Side-chain replacements in a nanobody directed at a bacterial transposase

The target is a Pseudomonadota protein annotated as "Transposase and inactivated derivatives", possibly a single domain of it.

Target sequence: MARLARVVIPGHPHHVTQRGNGRARTFFEDGDYALYRDLLAANCKAADVQVWAWCLMPNHVHLILVPSDPDGLRRALARVHRSYAGAIQARRKRTGHFWILR

Starting nanobody, numbered sequentially like the target: QVQLQESGGGLVQAGGSLRLSCAASGITVSDARVAWYRQTPGKQRERIAIISTDGSTYYVDSVKGRFTISRDDAKNTMYLQMNSLIPEDTAVYYCNLREWDGFNYVDFWGRGTQVTVSS

Modelled complex:
Amino acid sequence: MARLARVVIPGHPHHVTQRGNGRARTFFEDGDYALYRDLLAANCKAADVQVWAWCLMPNHVHLILVPSDPDGLRRALARVHRSYAGAIQARRKRTGHFWILR
Amino acid sequence: QVQLQESGGGLVQAGGSLRLSCAASGITVSDARVAWYRQTPGKQRERIAIISTDGSTYYVDSVKGRFTISRDDAKNTMYLQMNSLIPEDTAVYYCNLREWDGFNYVDFWGRGTQVTVSS
């Protein structure tokens, strides 16, 4: 699960981080970064979340996101991370948790 | 070229209902975040209802349970159903469409329609 501030304030920037389970790599090839970015853009648009900044590292991500409502960050992030993990785990023929749960 | 046309405003007695419409041309309602705002003189424009592109809705507490935002994608039109109106709902109501690519956005605004609620 992505780490969020305890209070989500619509219209304000929020720092979001997410790491791979067991400090494992989350990005394995250049196409994986592109896939994550495309999923981020599509799902943030769908939930009316503006993306101010993103930094994709081999085993974690840092994002600056601005939601329009108290639930938009959770909706967007859950969709991005679940879809990305599903695509990567299917390609690598692995099961279990891709992202750290906390 | 983008045009938003509000209609349905007017004078109504407290306790009454109104339905505001916003017809859009030059932009597709189903591809955008849709919202209604209102403004009273001397105050900042307040966003009171939104539908995110994913269909999720949000209302400010002052209208929750009384107002319903909706859209008709086939007619390229959005609506605000306003029930149980009170004098504090008196304002100019604006429809808003936001079009964006995940990082940048452009807001389009209607010209506004007056709603006046008499006691």
């Amino acid at each position: 699960m992505a780490r969020l501030a305890r209070v989500v304030i619509p219209g304000h920037p929020h720092h979001v981080t997410q790491r791979g389970n067991g400090r494992a790599r989350t990005f394995f090839e250049d196409g994986d970064y592109a896939l994550y970015r495309d999923l981020l853009a599509a799902n943030c648009k769908a939930a009316d979340v503006q993306v101010w900044a993103w930094c994709l590292m081999p085993n974690h991500v840092h994002l600056i996101l601005v939601p329009s409502d108290p639930d938009g960050l959770r909706r967007a992030l859950a969709r991005v991370h679940r879809s990305y993990a599903g695509a990567i785990q299917a390609r690598r023929k692995r099961t279990g948790h891709f992202w750290i749960l906390r | 070229q983008v045009q938003l046309q509000e209609s349905g405003g007017g004078l109504v007695q407290a306790g009454g209902s109104l339905r505001l419409s916003c017809a859009a041309s030059g932009i597709t309602v189903s591809d955008a975040r849709v919202a209604w705002y209102r403004q009273t003189p001397g105050k900042q424009r307040e966003r009171i209802a939104i539908i995110s592109t994913d269909g999720s809705t949000y209302y400010v507490d002052s209208v929750k349970g009384r107002f319903t935002i909706s859209r008709d994608d086939a007619k390229n039109t959005m609506y605000l159903q306003m029930n149980s109106l009170i004098p504090e709902d008196t304002a100019v109501y604006y429809c808003n469409l936001r079009e964006w690519d995940g990082f940048n956005y452009v807001d389009f605004w209607g010209r506004g329609t007056q709603v006046t609620v008499s006691s």

All structures and effects described here are computed predictions, plausible but untested by experiment.

(1) For D54F with Y105H, the predicted outcome is a loss of affinity. In the parent, CDR2 Asp54 forms salt bridges with target Arg75 and Arg79 and a backbone hydrogen bond with Ala46, while CDR3 Tyr105 rests against target Gln50. The mutant cannot be placed reliably. Phenylalanine offers the arginines no countercharge, a plausible cause, although His105 may contribute.

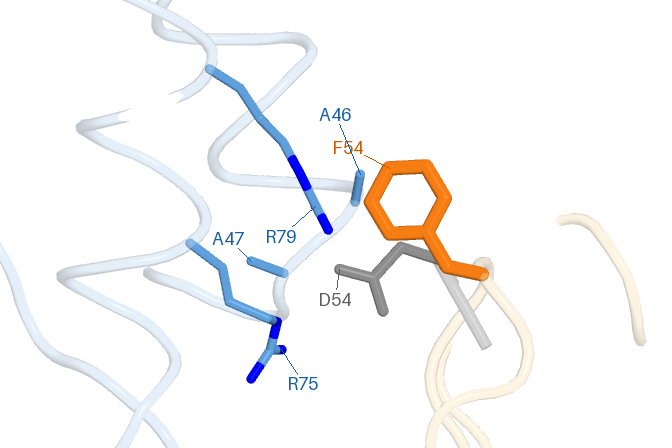
D54F overlaid on the parent's pose near target Ala46, Arg75 and Arg79, with the old side chain gray, the new one orange and target residues blue. Throughout, dashed lines are the polar contacts of just the one model drawn; a bond that most other predictions lack is treated as absent in the text.

(2) T53F with W100Y likely gives a far better binder than the parent. In CDR2, Phe53 keeps threonine's contact with target Ala46 and adds a backbone hydrogen bond to it. In CDR3, tryptophan lay across target Cys44, Lys45, Asp48, Val49 and Gln50; tyrosine keeps only Lys45 and Asp48 but hydrogen-bonds to the latter. Binder Phe103 also gains target Arg37 and Leu40, suggesting a better-seated loop. Both replacements carry forward.

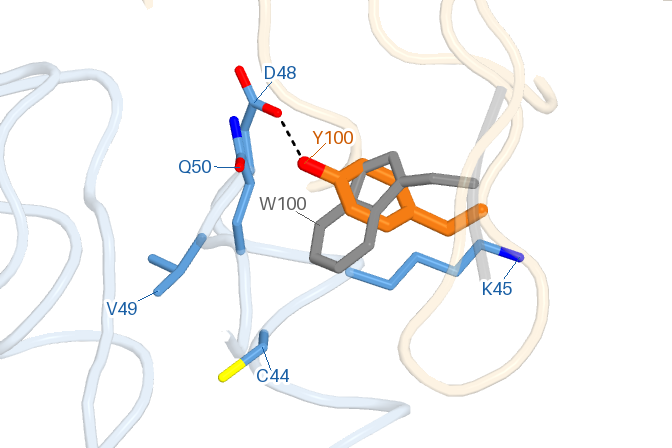
W100Y beside target Cys44, Lys45, Asp48, Val49 and Gln50.

(3) S56D with F103Y can be regarded as a large downgrade to predicted binding. CDR2 Asp56 turns serine's hydrogen bond with target Arg75 into a salt bridge. Tyr103 still lies against target Leu40, Ala41, Val51 and Trp54, but trades packing on Arg37 for a hydrogen bond to its backbone. Binder Asp54 stops packing against target Arg79. A hydroxyl in a largely apolar patch, or a second carboxylate near Asp54, may cost more than the new bonds repay.

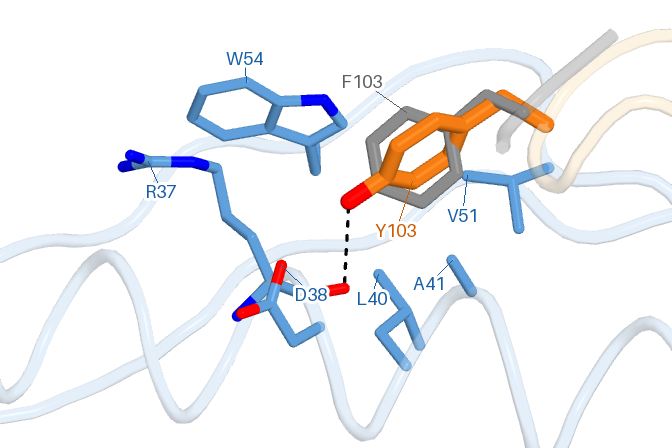
F103Y among target Arg37, Leu40, Ala41, Val51 and Trp54.

(4) Y58K with Y100T is likely a major setback, and no dependable pose emerges. Lysine removes the CDR2 ring lying on target Asp69 and Pro70, while threonine is probably too short to reproduce tyrosine's contacts with target Lys45 and Asp48.

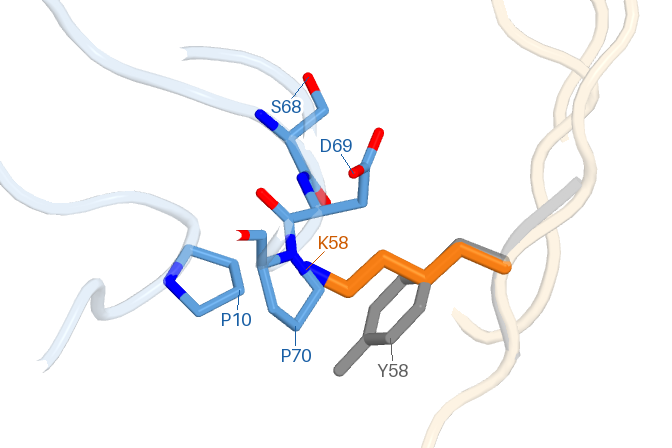
Y58K superimposed on the parent's pose near target Ser68, Asp69 and Pro70.

(5) F53L with Y105L is predicted to make the nanobody bind better. Leu53 retains the packing and backbone bond with target Ala46 and also reaches Lys45, perhaps because an aliphatic chain fits this helix surface well. Leu105 meets target Gln50 as tyrosine did. Although binder Asp54 loses its packing on target Arg79, this mutant becomes the parent.

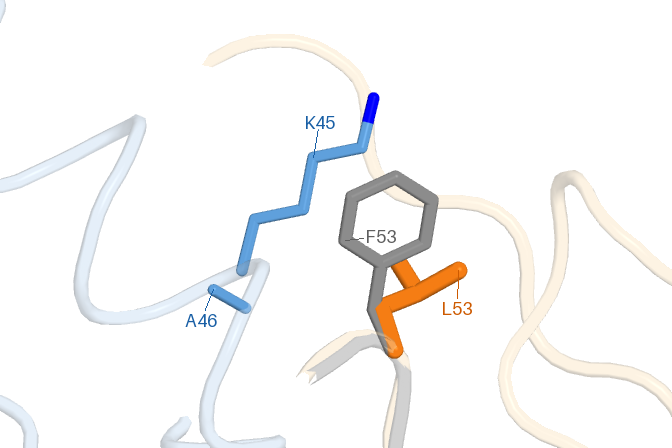
F53L against target Lys45 and Ala46.

(6) With V34G, Y100L and L105Y, the modelled grip is much looser than before. Leu100 touches target Lys45 but, lacking a hydroxyl, loses the bond to Asp48; binder Arg98 loses its salt bridge to the same aspartate. Binder Arg47 and Phe103 stop packing on target Ser68 and Leu40, respectively, despite added CDR2 packing on Arg75 and Arg79. Tyr105 keeps target Gln50. Position 34 in CDR1 has no lasting target contact, though glycine could destabilize the fold.

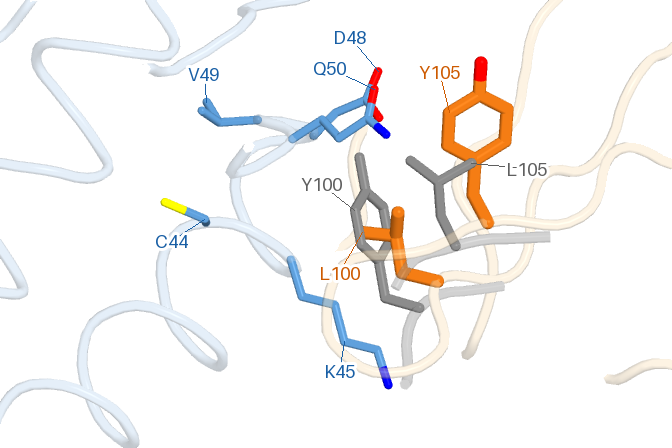
Y100L and L105Y near target Lys45, Asp48 and Gln50.

(7) For I50L, G102L and F103L, the prediction is a large loss of affinity, with no reliable pose. In the parent, CDR2 Ile50 touches target Ser68, CDR3 Gly102 grazes Ala41, and Phe103 covers the patch around Leu40 and Trp54. Leucine may underfill that patch or stiffen the loop at 102, but the effects cannot be separated.

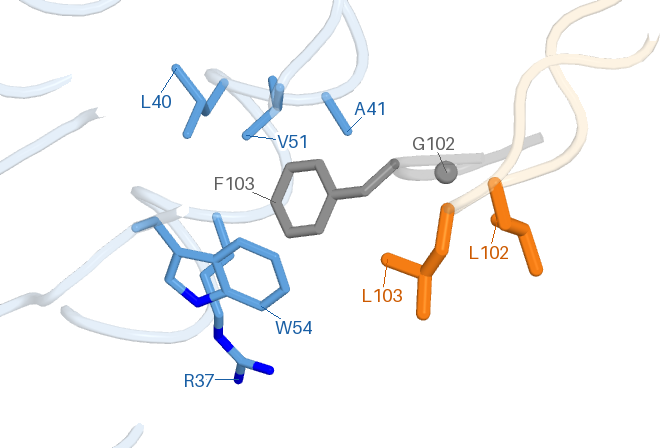
F103L and G102L laid onto the parent's pose near target Arg37, Leu40, Ala41, Val51 and Trp54.

(8) D54H with Y100I likely gives a far poorer binder than the parent, and its placement is uncertain. Histidine removes the negative charge facing target Arg75 and Arg79, and isoleucine the hydrogen bond to target Asp48. Two polar anchors thus disappear together.

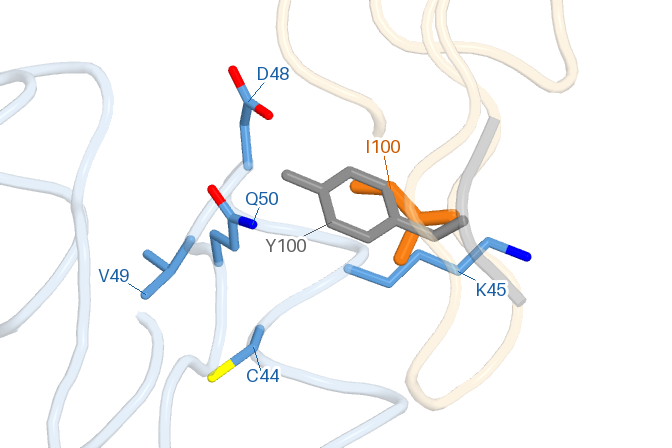
Y100I overlaid on the parent's pose beside target Lys45 and Asp48.

(9) S52H with S56I amounts to a downgrade in predicted binding. CDR2 Ser52 touches target Ala47, and histidine extends this contact to Asp48. Ile56 lies against target Arg75 but cannot keep serine's hydrogen bond. Added packing apparently does not compensate for the lost bond or the extra bulk.

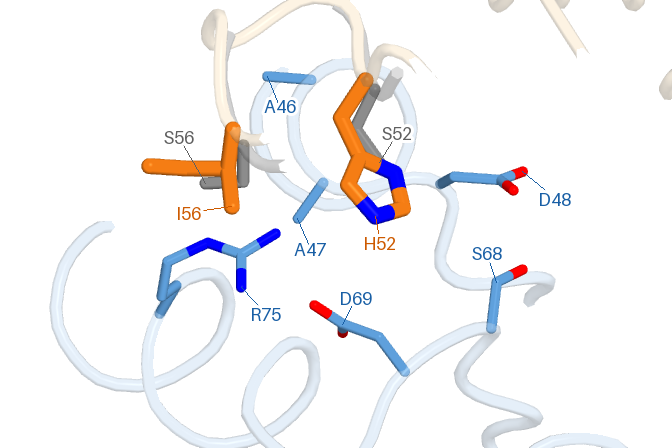
S52H and S56I near target Ala47, Asp48 and Arg75.

(10) The combination of L53I, T57I and L105Y is likely an improvement. Ile53 preserves leucine's contacts with target Lys45 and Ala46, and CDR2 position 57 makes no persistent target contact before or after. The restored Tyr105 adds a hydrogen bond with target Gln50, which leucine's side chain cannot form, and binder Asp54 packs on target Arg79 again. These gains may explain the result, and all three replacements enter the parent.

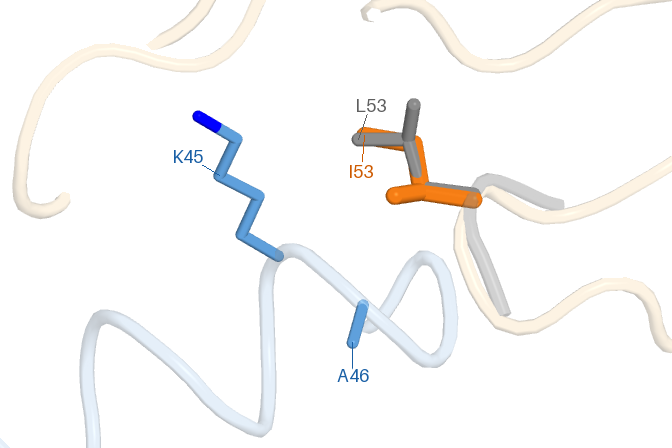
L53I against target Lys45 and Ala46.

(11) S52R with R98K is expected to make the nanobody bind much worse. Arg52 reaches beyond target Ala47 to Asp48 and forms a salt bridge with Asp69, but brings its charge close to target Arg75. In CDR3, the shorter Lys98 loses arginine's salt bridge and only brushes target Asp48 and Gln50. Packing of binder Ile50 on target Ser68, and of Asp54 on Arg79, also lapses.

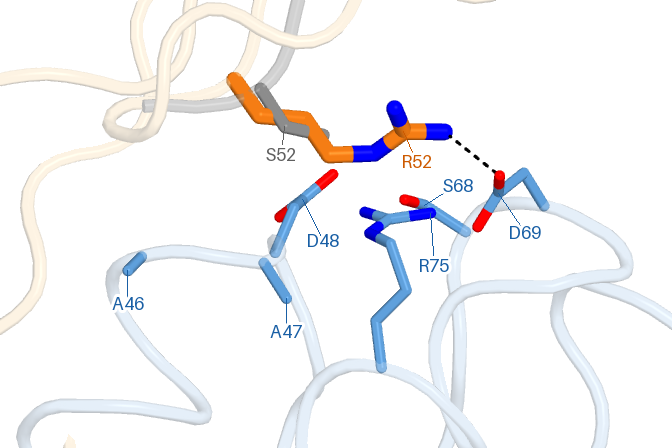
S52R among target Ala47, Asp48, Asp69 and Arg75.

(12) With S52R, I57T and V106T, the computed grip is far looser than before. Arg52 again lies between target Asp69 and Arg75, now also hydrogen-bonding to Ser68 and the Ala47 backbone. However, binder Ile50 leaves target Ser68, and Ile53 loses its backbone bond to Ala46. Neither position 57 nor CDR3 position 106 steadily touches the target, so displacement of CDR2 by arginine is a reasonable inference.

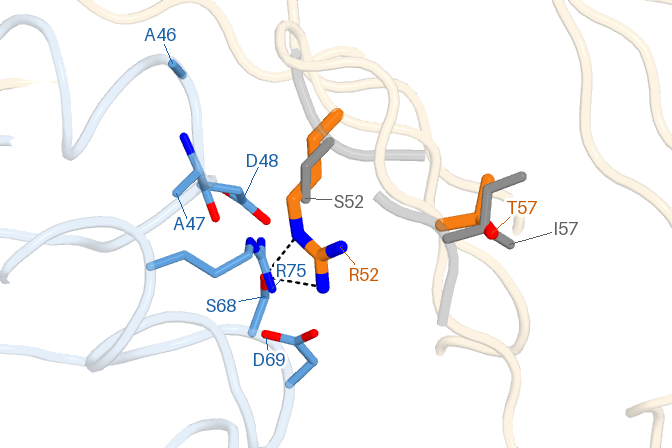
S52R and I57T, with target Ala46, Ala47, Ser68, Asp69 and Arg75.

(13) For R98T with F103V, the predicted outcome is a steep loss of affinity, and the model settles on no trustworthy pose. Threonine cannot replace the salt bridge to target Asp48, and valine is probably too small to span the target surface from Arg37 to Trp54.

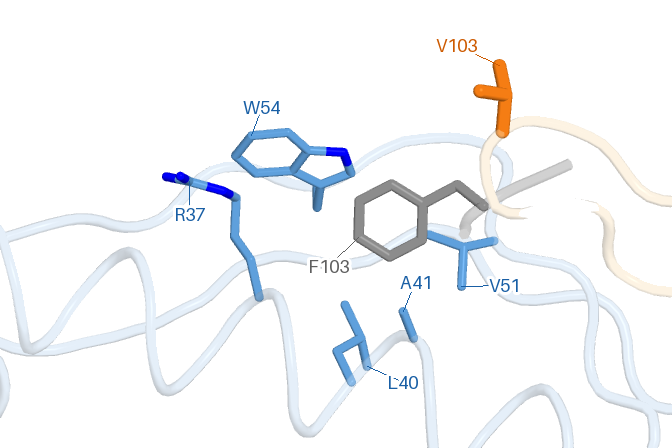
F103V superimposed on the parent's pose near target Arg37, Leu40, Val51 and Trp54.

(14) R33I with I53V likely yields a much poorer binder, again without a dependable pose. CDR1 Arg33 packs against target Asp48 and pairs with its charge, which isoleucine cannot do. Valine shortens the side chain lying on target Lys45 and Ala46. The lost charge is chemically the larger change, though it is not tested alone.

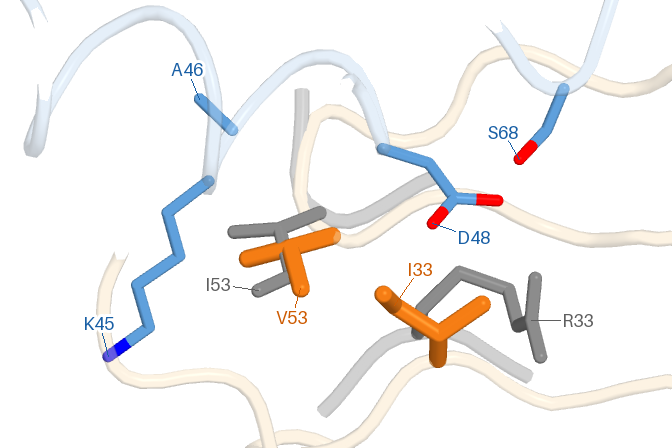
I53V and R33I near target Lys45, Ala46 and Asp48.

(15) S52L with S56D is best seen as a severe downgrade to predicted binding. Leu52 touches only target Ala47, as serine did, and Asp56 again exchanges a hydrogen bond for a salt bridge with target Arg75. Binder Ile50 and Tyr58 lose target Ser68 and Pro70, respectively, suggesting that CDR2 shifts to accommodate the new side chains.

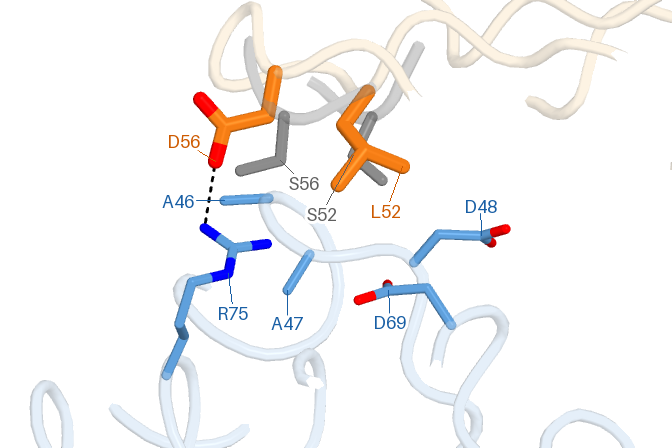
S52L and S56D near target Ala47 and Arg75.

(16) S52K with F103M is likely a setback. Like arginine, Lys52 pairs with target Asp69 while approaching Arg75, and it also bonds to the Ala47 backbone. Met103 keeps most of phenylalanine's apolar contacts but loses target Arg37, and binder Tyr100 stops packing on target Asp48. A flexible chain may only partly substitute for the ring.

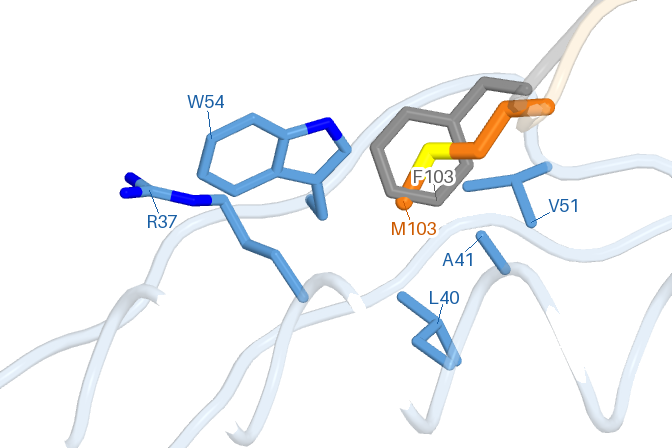
F103M among target Arg37, Leu40, Ala41, Val51 and Trp54.

(17) S52R with G102K is modelled to make the nanobody bind far worse. Arg52 once more gains a salt bridge with target Asp69 at the price of proximity to Arg75. Lys102, like glycine, scarcely meets target Ala41. Repulsion may contribute, but the contacts do not explain so large a loss.

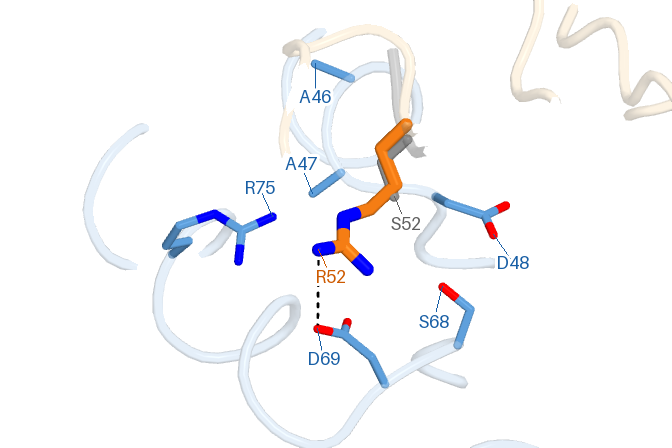
S52R beside target Ala47, Asp48, Asp69 and Arg75.

(18) With Y58A and G102R, the predicted grip is about as tight as before. Ala58 keeps target Asp69 but loses Pro70. Arg102 forms a salt bridge with target Asp38, which glycine could not, while nearing the like charge of Arg37. The effects may cancel or may each be small, and the parent is retained.

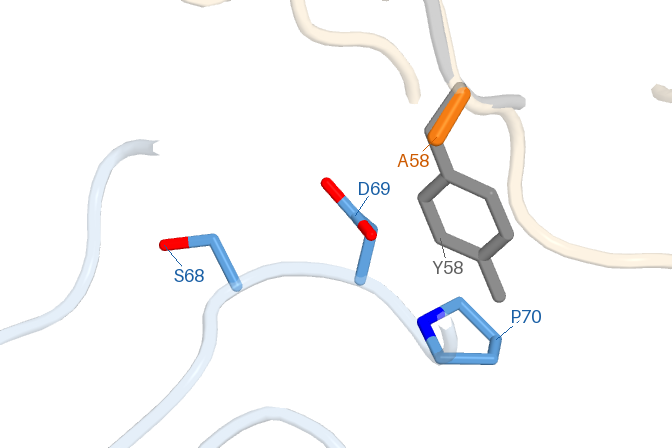
Y58A near target Ser68, Asp69 and Pro70.

(19) For S52N with I53Y, the prediction is a large loss of affinity. Asn52 exchanges packing on target Ala47 for a hydrogen bond to Asp69, while Tyr53 keeps isoleucine's contacts with target Lys45 and Ala46. Added bulk could strain CDR2, but the contacts leave the size of the loss unexplained.

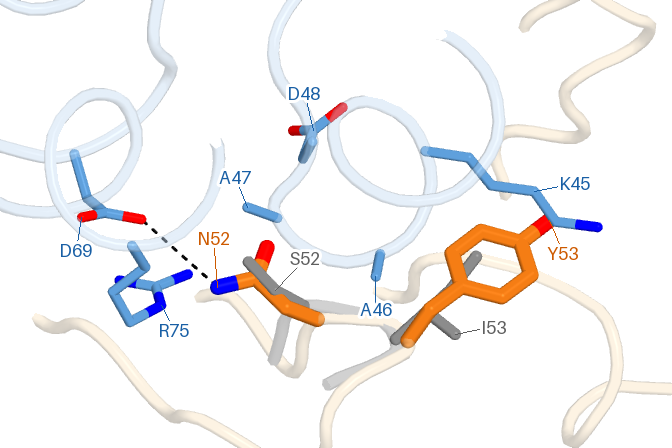
S52N and I53Y near target Lys45, Ala46, Ala47 and Asp69.

The best design overall is mutant 10, which differs from the start by T53I, T57I and W100Y. Its interface is modelled with confidence, and it is predicted to bind far better than the starting nanobody.

Final sequence: QVQLQESGGGLVQAGGSLRLSCAASGITVSDARVAWYRQTPGKQRERIAIISIDGSIYYVDSVKGRFTISRDDAKNTMYLQMNSLIPEDTAVYYCNLREYDGFNYVDFWGRGTQVTVSS

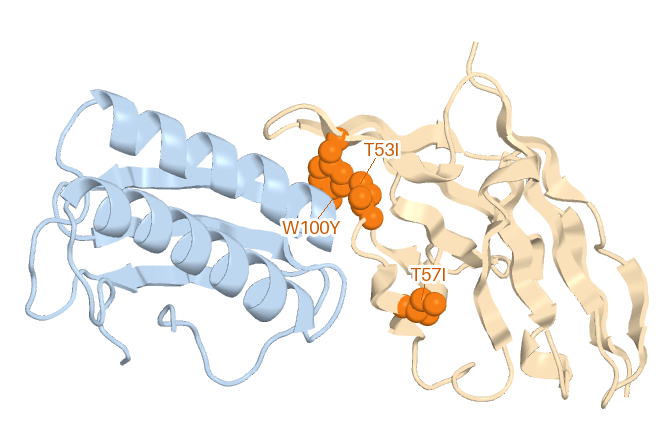
The final complex, with the target pale blue, the binder pale orange and side chains that differ from the start as orange spheres.

Because replacements always come in groups, the preferences of single positions remain inferences. The predictions favor a binder that surrounds target Asp48 with Arg33, Arg98 and the hydrogen-bonding Tyr100, and that meets target Arg75 and Arg79 with Asp54, supported by a small, neutral Ser56. They favor phenylalanine at 103 for the largely apolar patch of target Leu40, Ala41, Val51 and Trp54, isoleucine or leucine at 53 against target Lys45 and Ala46, and, more tentatively, tyrosine at 105 for target Gln50. Binder Arg47 and Ile50 hold target Ser68, while positions 58 and 102 appear to allow some variation.

The predictions disfavor removing the charges at binder positions 33, 54 and 98, shortening Arg98, replacing the rings at 100 or 103 with non-aromatic chains, and introducing a hydroxyl at 103 or a carboxylate at 56. They also favor keeping serine at 52, since every mutant with a larger residue there is predicted to bind worse, even when it gains a salt bridge.